Changes to a minibinder against a Roadblock/LAMTOR2 domain-containing protein

The target was a Roadblock/LAMTOR2 domain-containing protein, represented by this sequence: MLSIPTRKRTAPTQLLQLAKAEAHNILMNTRGVDFVMICSSDGFELGTVSHKNHHNTTKLAAVSSSILAMVTAFLKEIQLTGCNNITLDADNGKAILTAIPAVHYPMVMVTLSNKEVLLGQLLYSLKKASQTIAEADGE

The starting binder had this sequence: SLTPEERRKLLREIEEALDELVRIQEEYKRAYDEYEENPTEETARRVVRLDRERAAAFEKHVRLLMRLFTGQ

The two are predicted to dock like this:
């Protein structure tokens, strides 16, 4: 009898609702953020909130998860463990990839912002959201 | 370290690997939906096969990114 993989798009409804709520809070409460996506650590989009959406979310989820995996592997080569976030600072805005280290359902939060975002405040908010989601999976 | 020609070839391989990963992910999603609507041994087998192909494509994309990032 074949064992169906567990990496389907149907993470427990309550955990997914919490993750989407945290993403919504980031979007609504952080000036300069215009897009937040939750995806599985292996690259599947799980939920997206945005003020204006003009992104290929399938491709973005795949790239973001691959980048986080690659950087995590690189950090091990230099004796650093666990990648908490990656900040990509572009000429016209920022992309922040935040690990959500939920034990059963690890995720990545992908946040897009303009140049004017208060990065320290955003990173703190993303860290708190990640902790909230990860703790909920551990319950 | 990579020569300029090796770097150009690597960038093409990365783009191709990403496109393939995305294509397999879309096929996987459709296969999973089909399995949920009609759970048979055949639909289950297709989901398992595509998951294995997707995992391999993901790993390839990551390895190519690592080669670019490290210059090796």
């Amino acid at each position: 009898m074949l064992s169906i993989p567990t990496r389907k798009r149907t993470a427990p409804t309550q955990l997914l609702q919490l993750a989407k709520a945290e993403a919504h809070n980031i979007l609504m409460n952080t000036r300069g953020v215009d897009f937040v996506m939750i995806c599985s650590s292996d690259g599947f989009e799980l939920g997206t909130v945005s003020h204006k959406n003009h992104h290929n979310t399938t491709k973005l989820a795949a790239v973001s998860s691959s980048i986080l995996a690659m950087v995590t592997a690189f950090l091990k080569e230099i004796q650093l463990t666990g990648c908490n976030n990656i900040t990509l600072d572009a000429d016209n805005g920022k992309a922040i990839l935040t690990a959500i280290p939920a034990v059963h359902y690890p995720m990545v939060m992908v946040t897009l912002s303009n140049k004017e975002v208060l990065l320290g405040q955003l990173l703190y908010s993303l860290k708190k959201a990640s902790q909230t989601i990860a703790e909920a999976d551990g319950e | 370290s990579l020569t300029p020609e090796e770097r150009r070839k690597l960038l093409r391989e990365i783009e191709e690997a990403l496109d393939e990963l995305v294509r397999i992910q879309e096929e996987y999603k459709r296969a999973y939906d089909e399995y949920e609507e009609n759970p048979t041994e055949e639909t289950a087998r297709r989901v398992v096969r595509l998951d294995r192909e997707r995992a391999a494509a993901f790993e390839k994309h990551v390895r190519l990114l690592m080669r670019l990032f490290t210059g090796q």

All structures and binding effects described here were computed, and none was measured.

1. Changing the binder's leucine 21 to phenylalanine and tyrosine 28 to leucine gave a variant that ranked far worse than the starting design, which remained the reference. Leu21 had only grazed target Ala62 and Ser66, whereas Phe21 lay against target Gly43 and Ala62. Leu28 lost the contacts that the tyrosine had made with target Pro5 and Phe44, and binder Tyr32 left target Ile4. Removing an aromatic ring from beside target Phe44 may have been costly, but the effects of these first-helix changes were not separated.

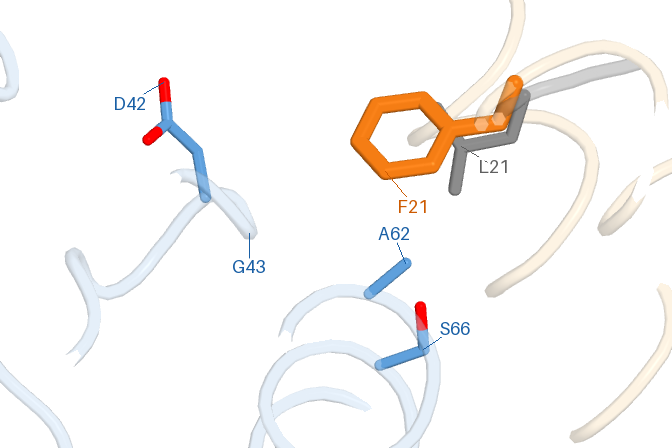
Leucine 21 to phenylalanine is shown with the old side chain gray, the new one orange, and target Asp42, Gly43, Ala62 and Ser66 blue. Only one of the repeated predictions is pictured each time, with dashes for its possible hydrogen bonds; the text counts only contacts that most of the models share.

2. With glutamine 25 changed to serine and glutamate 36 to lysine, the binder outperformed the reference in silico. Gln25 had hydrogen-bonded to the backbone of target Gly43 and rested on target Phe44, while Ser25 only skimmed the surface. Position 36 made no lasting contact in either form. Binder Asp19 lost its salt bridge to target Lys59, but binder Leu21 settled against target Ala62, and binder Lys29 and Arg54 gained hydrogen bonds to target Thr58 and the Asp42 backbone, respectively. The small serine may have let its neighbours seat better, although neither change was tested alone. Both were carried forward in the new reference.

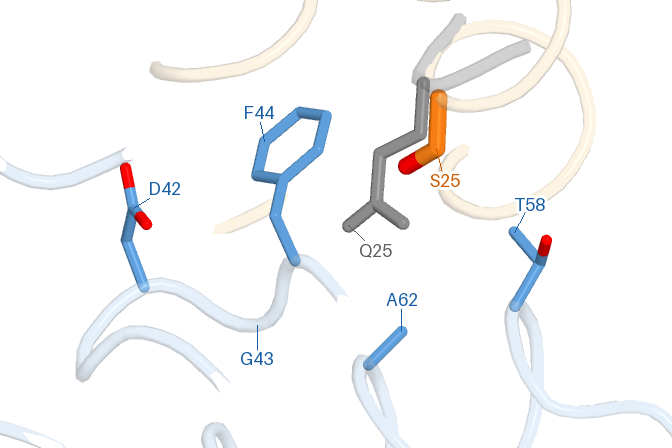
Glutamine 25 to serine is shown near target Gly43, Phe44 and Thr58.

3. Leucine 18 to asparagine, in the binder's first helix, was predicted to be severely damaging and was dropped. Leu18 had nestled against target Lys59 and Val63, which Asn18 scarcely reached. Valine and the hydrocarbon stem of lysine offer a nonpolar surface, which a short, polar amide probably covered poorly.

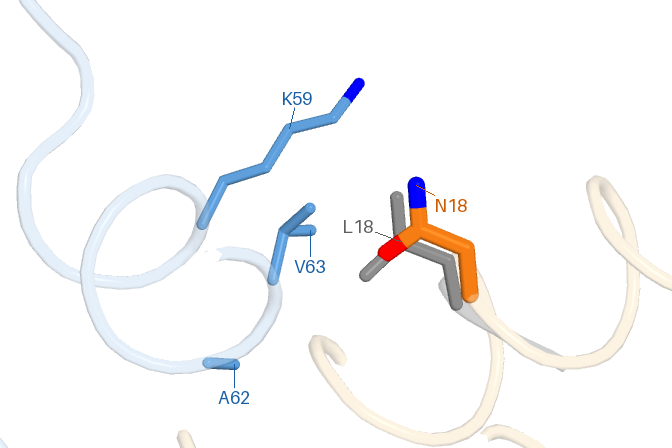
Leucine 18 to asparagine is shown beside target Lys59, Ala62 and Val63.

4. A variant combining leucine 18 to valine with valine 62 to phenylalanine greatly underperformed the reference in silico. Binder Val18 still met target Lys59 and Val63. In the second helix, Val62 had fitted against target Ser66, Ala69 and Met70, but Phe62 lost the serine contact. Binder Phe58 also left target Ala69, and contacts with the target's N-terminal loop shifted. The bulky ring may have displaced the helix, though the shorter residue at position 18 could also have contributed.

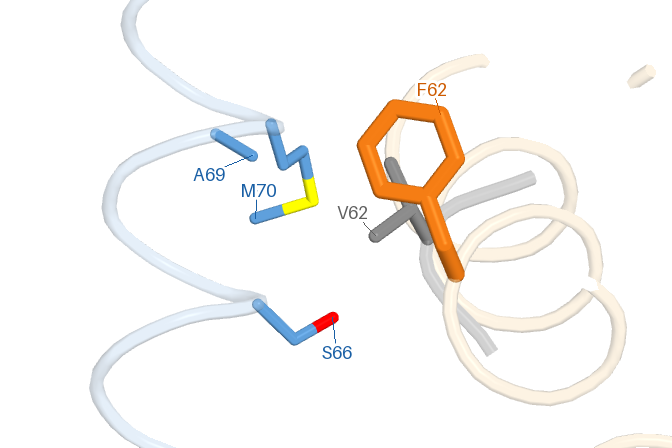
Valine 62 to phenylalanine is shown with target Ser66, Ala69 and Met70.

5. Changing the binder's valine 22 to isoleucine was expected to hurt binding, so valine stayed. Both side chains leaned on target Lys59 from the first helix, and the only contact lost was a distant one between binder Met66 and target Ala73. The contacts did not explain why an extra carbon here was unfavorable.

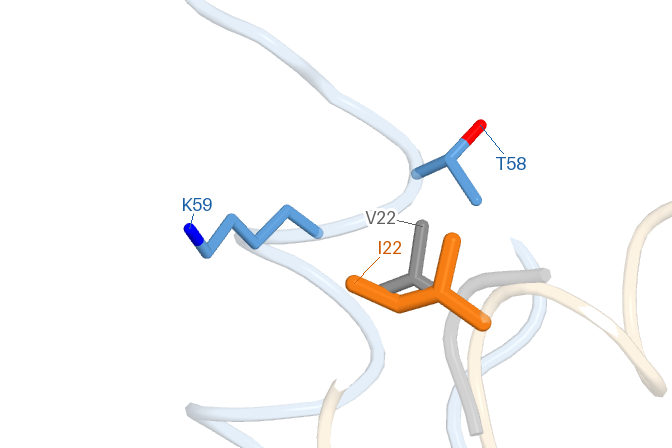
Valine 22 to isoleucine is shown next to target Thr58 and Lys59.

6. Phenylalanine 58 to histidine, in the binder's second helix, ranked better than the reference. Phe58 had lain across target Asp42, Ser65, Ser66 and Ala69, a largely polar patch. His58 exchanged that packing for a hydrogen bond to target Ser65. Its smaller ring can donate and accept hydrogen bonds, which probably suited these surroundings better than a hydrocarbon ring did. His58 joined Ser25 and Lys36 in the new reference.

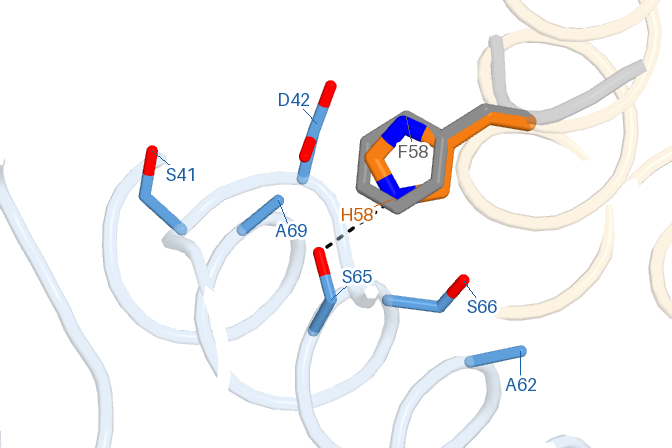
Phenylalanine 58 to histidine is shown among target Asp42, Ser65, Ser66 and Ala69.

7. When serine 25 was changed to proline, the binder underperformed in silico, and serine was retained. Either residue touched target Phe44. Binder Val22 and Arg54 gained some packing, but hydrogen bonds were lost from binder Tyr28 to target Arg9 and from binder Lys29 to target Thr58. Proline lacks the backbone amide hydrogen that a helix uses, so it may have distorted the following turn, which carried those residues.

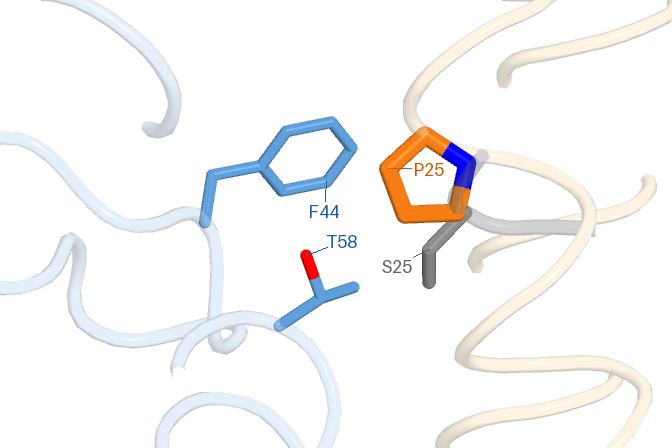
Serine 25 to proline is shown with target Phe44 and Thr58.

8. Arginine 54 to asparagine was predicted to be damaging and was not kept. From the binder's second helix, Arg54 had hydrogen-bonded to the backbone of target Asp42 and Gly43, despite lying near the like charge of target Arg9. Asn54 still touched target Phe44 but bonded to target Arg9 instead, while binder Tyr28 lost its own bond to that residue. The long arginine's hold on the loop backbone apparently outweighed any charge repulsion.

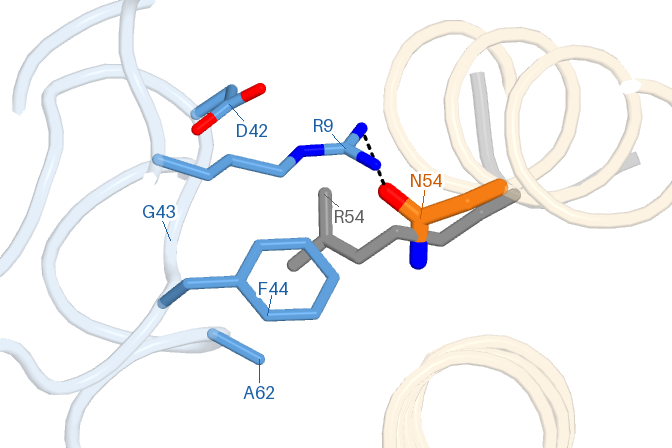
Arginine 54 to asparagine is shown near target Arg9, Asp42, Gly43 and Phe44.

9. Aspartate 19 to alanine was predicted to be tolerated, ranking about level with the reference, which stayed as it was. In the binder's first helix, Asp19 had only brushed target Lys59, and Ala19 made no persistent contact. Binder Tyr32 and Asp51 also slipped off target Ile4 and Pro5, respectively. With its original salt bridge already gone, the aspartate seemed to contribute little.

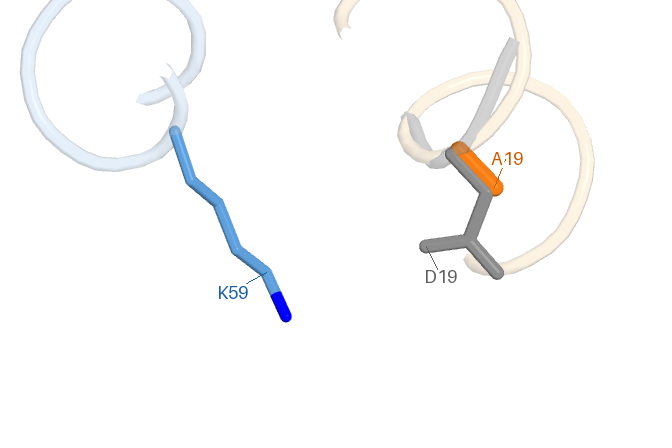
Aspartate 19 to alanine is shown beside target Lys59.

10. Together, aspartate 51 to glutamate and phenylalanine 69 to tyrosine ranked far worse than the reference. Binder Asp51 had touched target Pro5 and formed a salt bridge with target Arg9, whereas the longer Glu51 merely lay against the arginine. At the end of the same helix, Tyr69 kept contact with target Met70 but lost target Phe74, which binder Met66 also left. New contacts from binder Ala44 and His58 did not compensate. A misplaced charge, a hydroxyl on a nonpolar patch, or both could have been responsible.

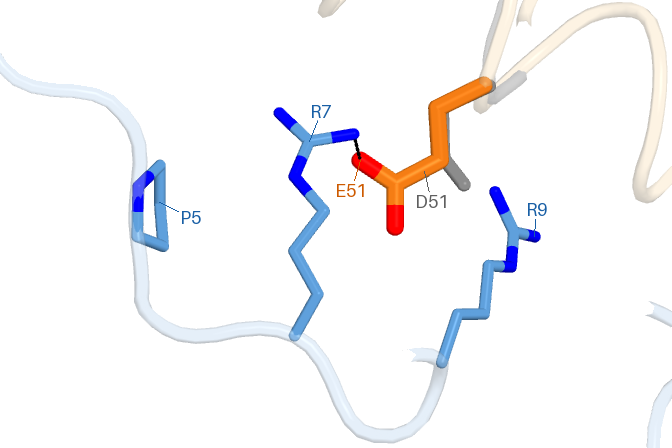
Aspartate 51 to glutamate is shown with target Pro5, Arg7 and Arg9.

11. Valine 47 to lysine, early in the binder's second helix, was expected to hurt binding greatly. Val47 had sat against target Ile4, but Lys47 found no stable partner. Binder Tyr32 also lost target Ile4, and binder Tyr28 parted from target Arg9. Placing a long, charged side chain at this hydrophobic contact probably unsettled the target's N-terminal loop. Valine was kept.

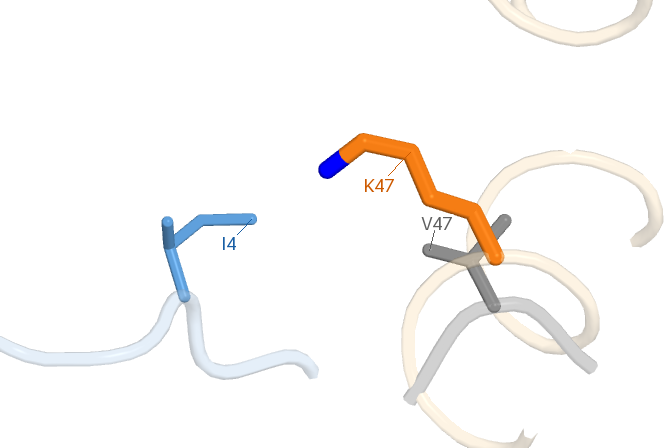
Valine 47 to lysine is shown next to target Ile4.

12. The variant carrying methionine 66 to isoleucine and phenylalanine 69 to tyrosine underperformed the reference in silico by a wide margin. Binder Met66 had stretched across target Met70, Ala73 and Phe74, of which Ile66 reached only Met70. This time Tyr69 kept the phenylalanine's contacts with target Met70 and Phe74. Elsewhere, binder Val62 left target Met70, and binder Tyr28 lost its hydrogen bond to target Arg9. The pattern suggested that methionine's reach mattered, but the tyrosine could not be excluded as a cause.

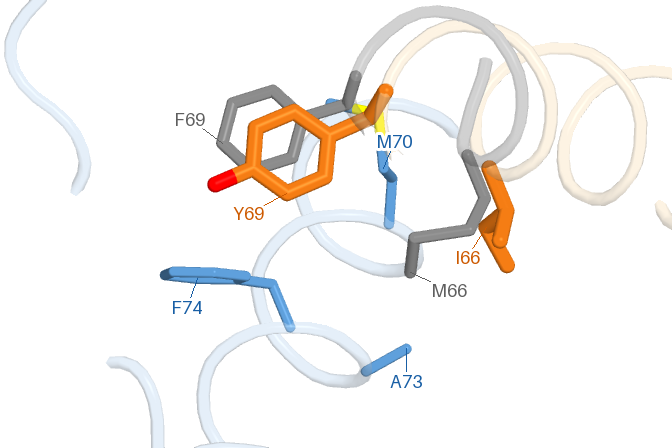
Methionine 66 to isoleucine and phenylalanine 69 to tyrosine are shown against target Met70, Ala73 and Phe74.

13. Changing tyrosine 32 to aspartate left the ranking essentially unaltered, and the reference was retained. In the binder's first helix, Tyr32 had covered target Ile4 and Thr6. Asp32 held neither, while binder His58 gained contact with target Ser66. The tyrosine's packing therefore appeared dispensable, or was offset by that gain.

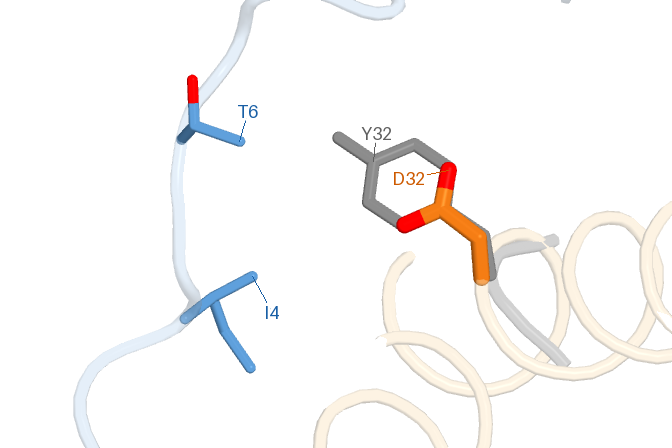
Tyrosine 32 to aspartate is shown near target Ile4 and Thr6.

14. Valine 62 to leucine was predicted to be highly damaging and was discarded. Like phenylalanine before it, binder Leu62 touched target Ala69 and Met70 but lost Ser66. Although binder His58 gained a hydrogen bond to target Ser66, binder His61, Leu65 and Met66 lost packing against target Ser66, Met70 and Phe74, respectively. Both replacements at position 62 were larger than valine, suggesting a tight site where extra bulk pushed neighbouring residues away from the target helix.

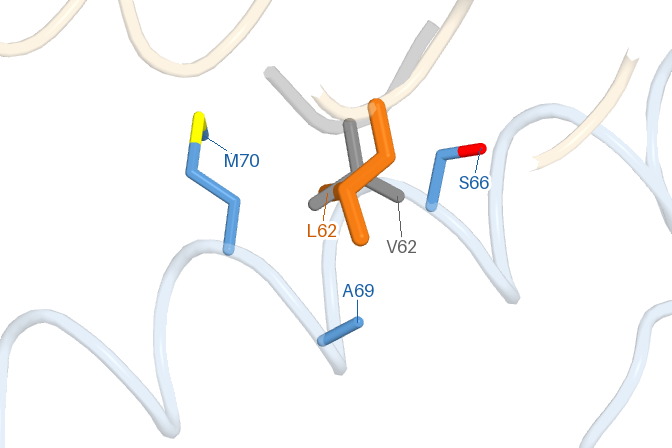
Valine 62 to leucine is shown among target Ser66, Ala69 and Met70.

15. The binder ranked far worse than the reference with leucine 65 changed to valine. From the second helix, Leu65 had pressed against target Ser66 and Met70, whereas Val65 made only glancing contact with the methionine. Binder Val62 and Met66 lost target Met70 and Phe74, respectively, and the bond from binder Tyr28 to target Arg9 disappeared. Valine was probably too short to complete this hydrophobic cluster, and it is also less favorable in helices.

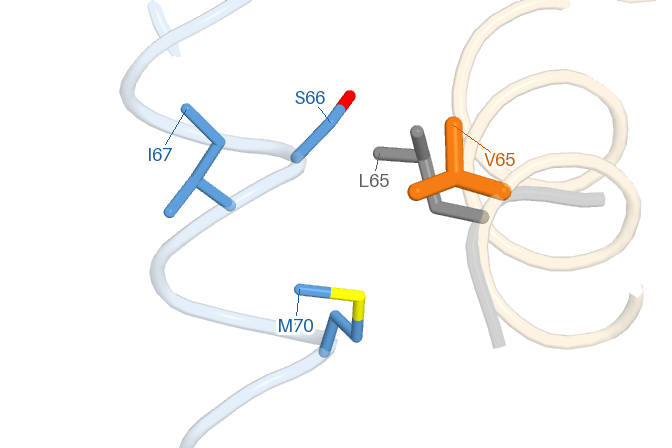
Leucine 65 to valine is shown with target Ser66, Ile67 and Met70.

16. Tyrosine 35 to phenylalanine was expected neither to help nor to hurt, and was not adopted. Near the end of the binder's first helix, either ring rested on target Ile4, and no other contacts changed. The hydroxyl group thus seemed unnecessary for this contact.

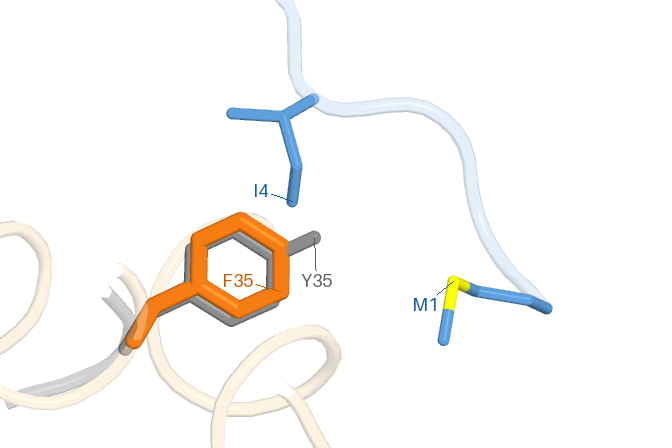
Tyrosine 35 to phenylalanine is shown beside target Met1 and Ile4.

17. Pairing arginine 54 to leucine with methionine 66 to leucine was predicted to be strongly damaging. Binder Leu54 lay against target Arg9 but gave up target Phe44 and the backbone hydrogen bonds to target Asp42 and Gly43. Binder Leu66 kept target Met70 and Phe74 but missed Ala73. Binder Tyr28 and Lys29 also lost their hydrogen bonds, although binder Tyr35 gained one to the backbone of target Leu2. The losses echoed earlier variants at both positions, but the share due to each change was unknown.

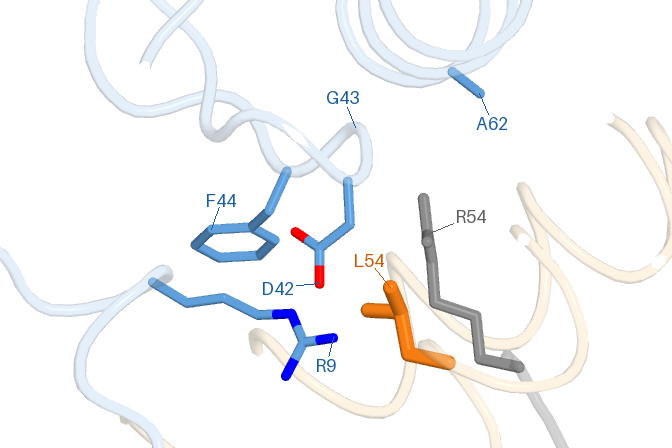
Arginine 54 to leucine is shown near target Arg9, Asp42, Gly43 and Phe44.

The best design overall was variant 6, which carried glutamine 25 to serine, glutamate 36 to lysine and phenylalanine 58 to histidine. It ranked far better than the starting design, and its interface was predicted with confidence.

Its sequence was: SLTPEERRKLLREIEEALDELVRISEEYKRAYDEYKENPTEETARRVVRLDRERAAAHEKHVRLLMRLFTGQ

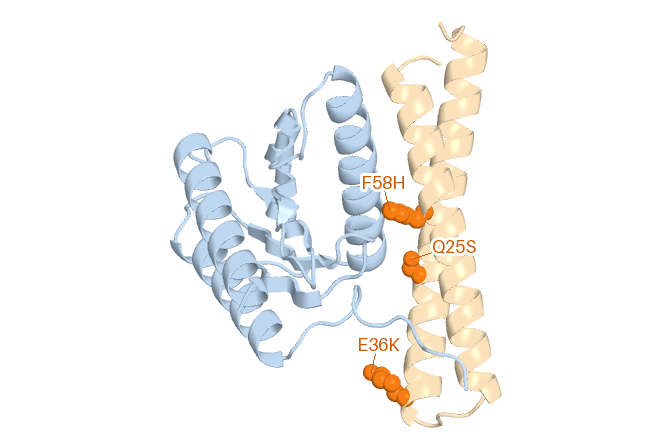
The final complex is shown with the target pale blue, the binder pale orange, and the side chains that differ from the start as orange spheres.

Against this target, the predictions favored closely sized hydrophobic side chains along the target helix running from Lys59 to Phe74. Binder Leu18 and Val22 covered one end, and Val62, Leu65, Met66 and Phe69 clustered around target Met70 toward the other. Polarity at binder position 18, added bulk at 22 or 62, and a shorter side chain at 65 were all disfavored. Support for Met66 and Phe69 came only from combined changes.

At the target's polar groups, the predictions favored hydrogen-bonding partners: histidine at binder position 58 for target Ser65, and arginine at 54 for the backbone of target Asp42 and Gly43. Serine at binder position 25 was preferred to proline, and ranked above glutamine when introduced alongside Lys36. Binder Tyr28 and Asp51 engaged target Arg9, though neither was changed alone. Beside target Ile4, the predictions strongly favored nonpolar valine over lysine at binder position 47, while leaving room to vary binder Asp19, Tyr32 and the hydroxyl of Tyr35.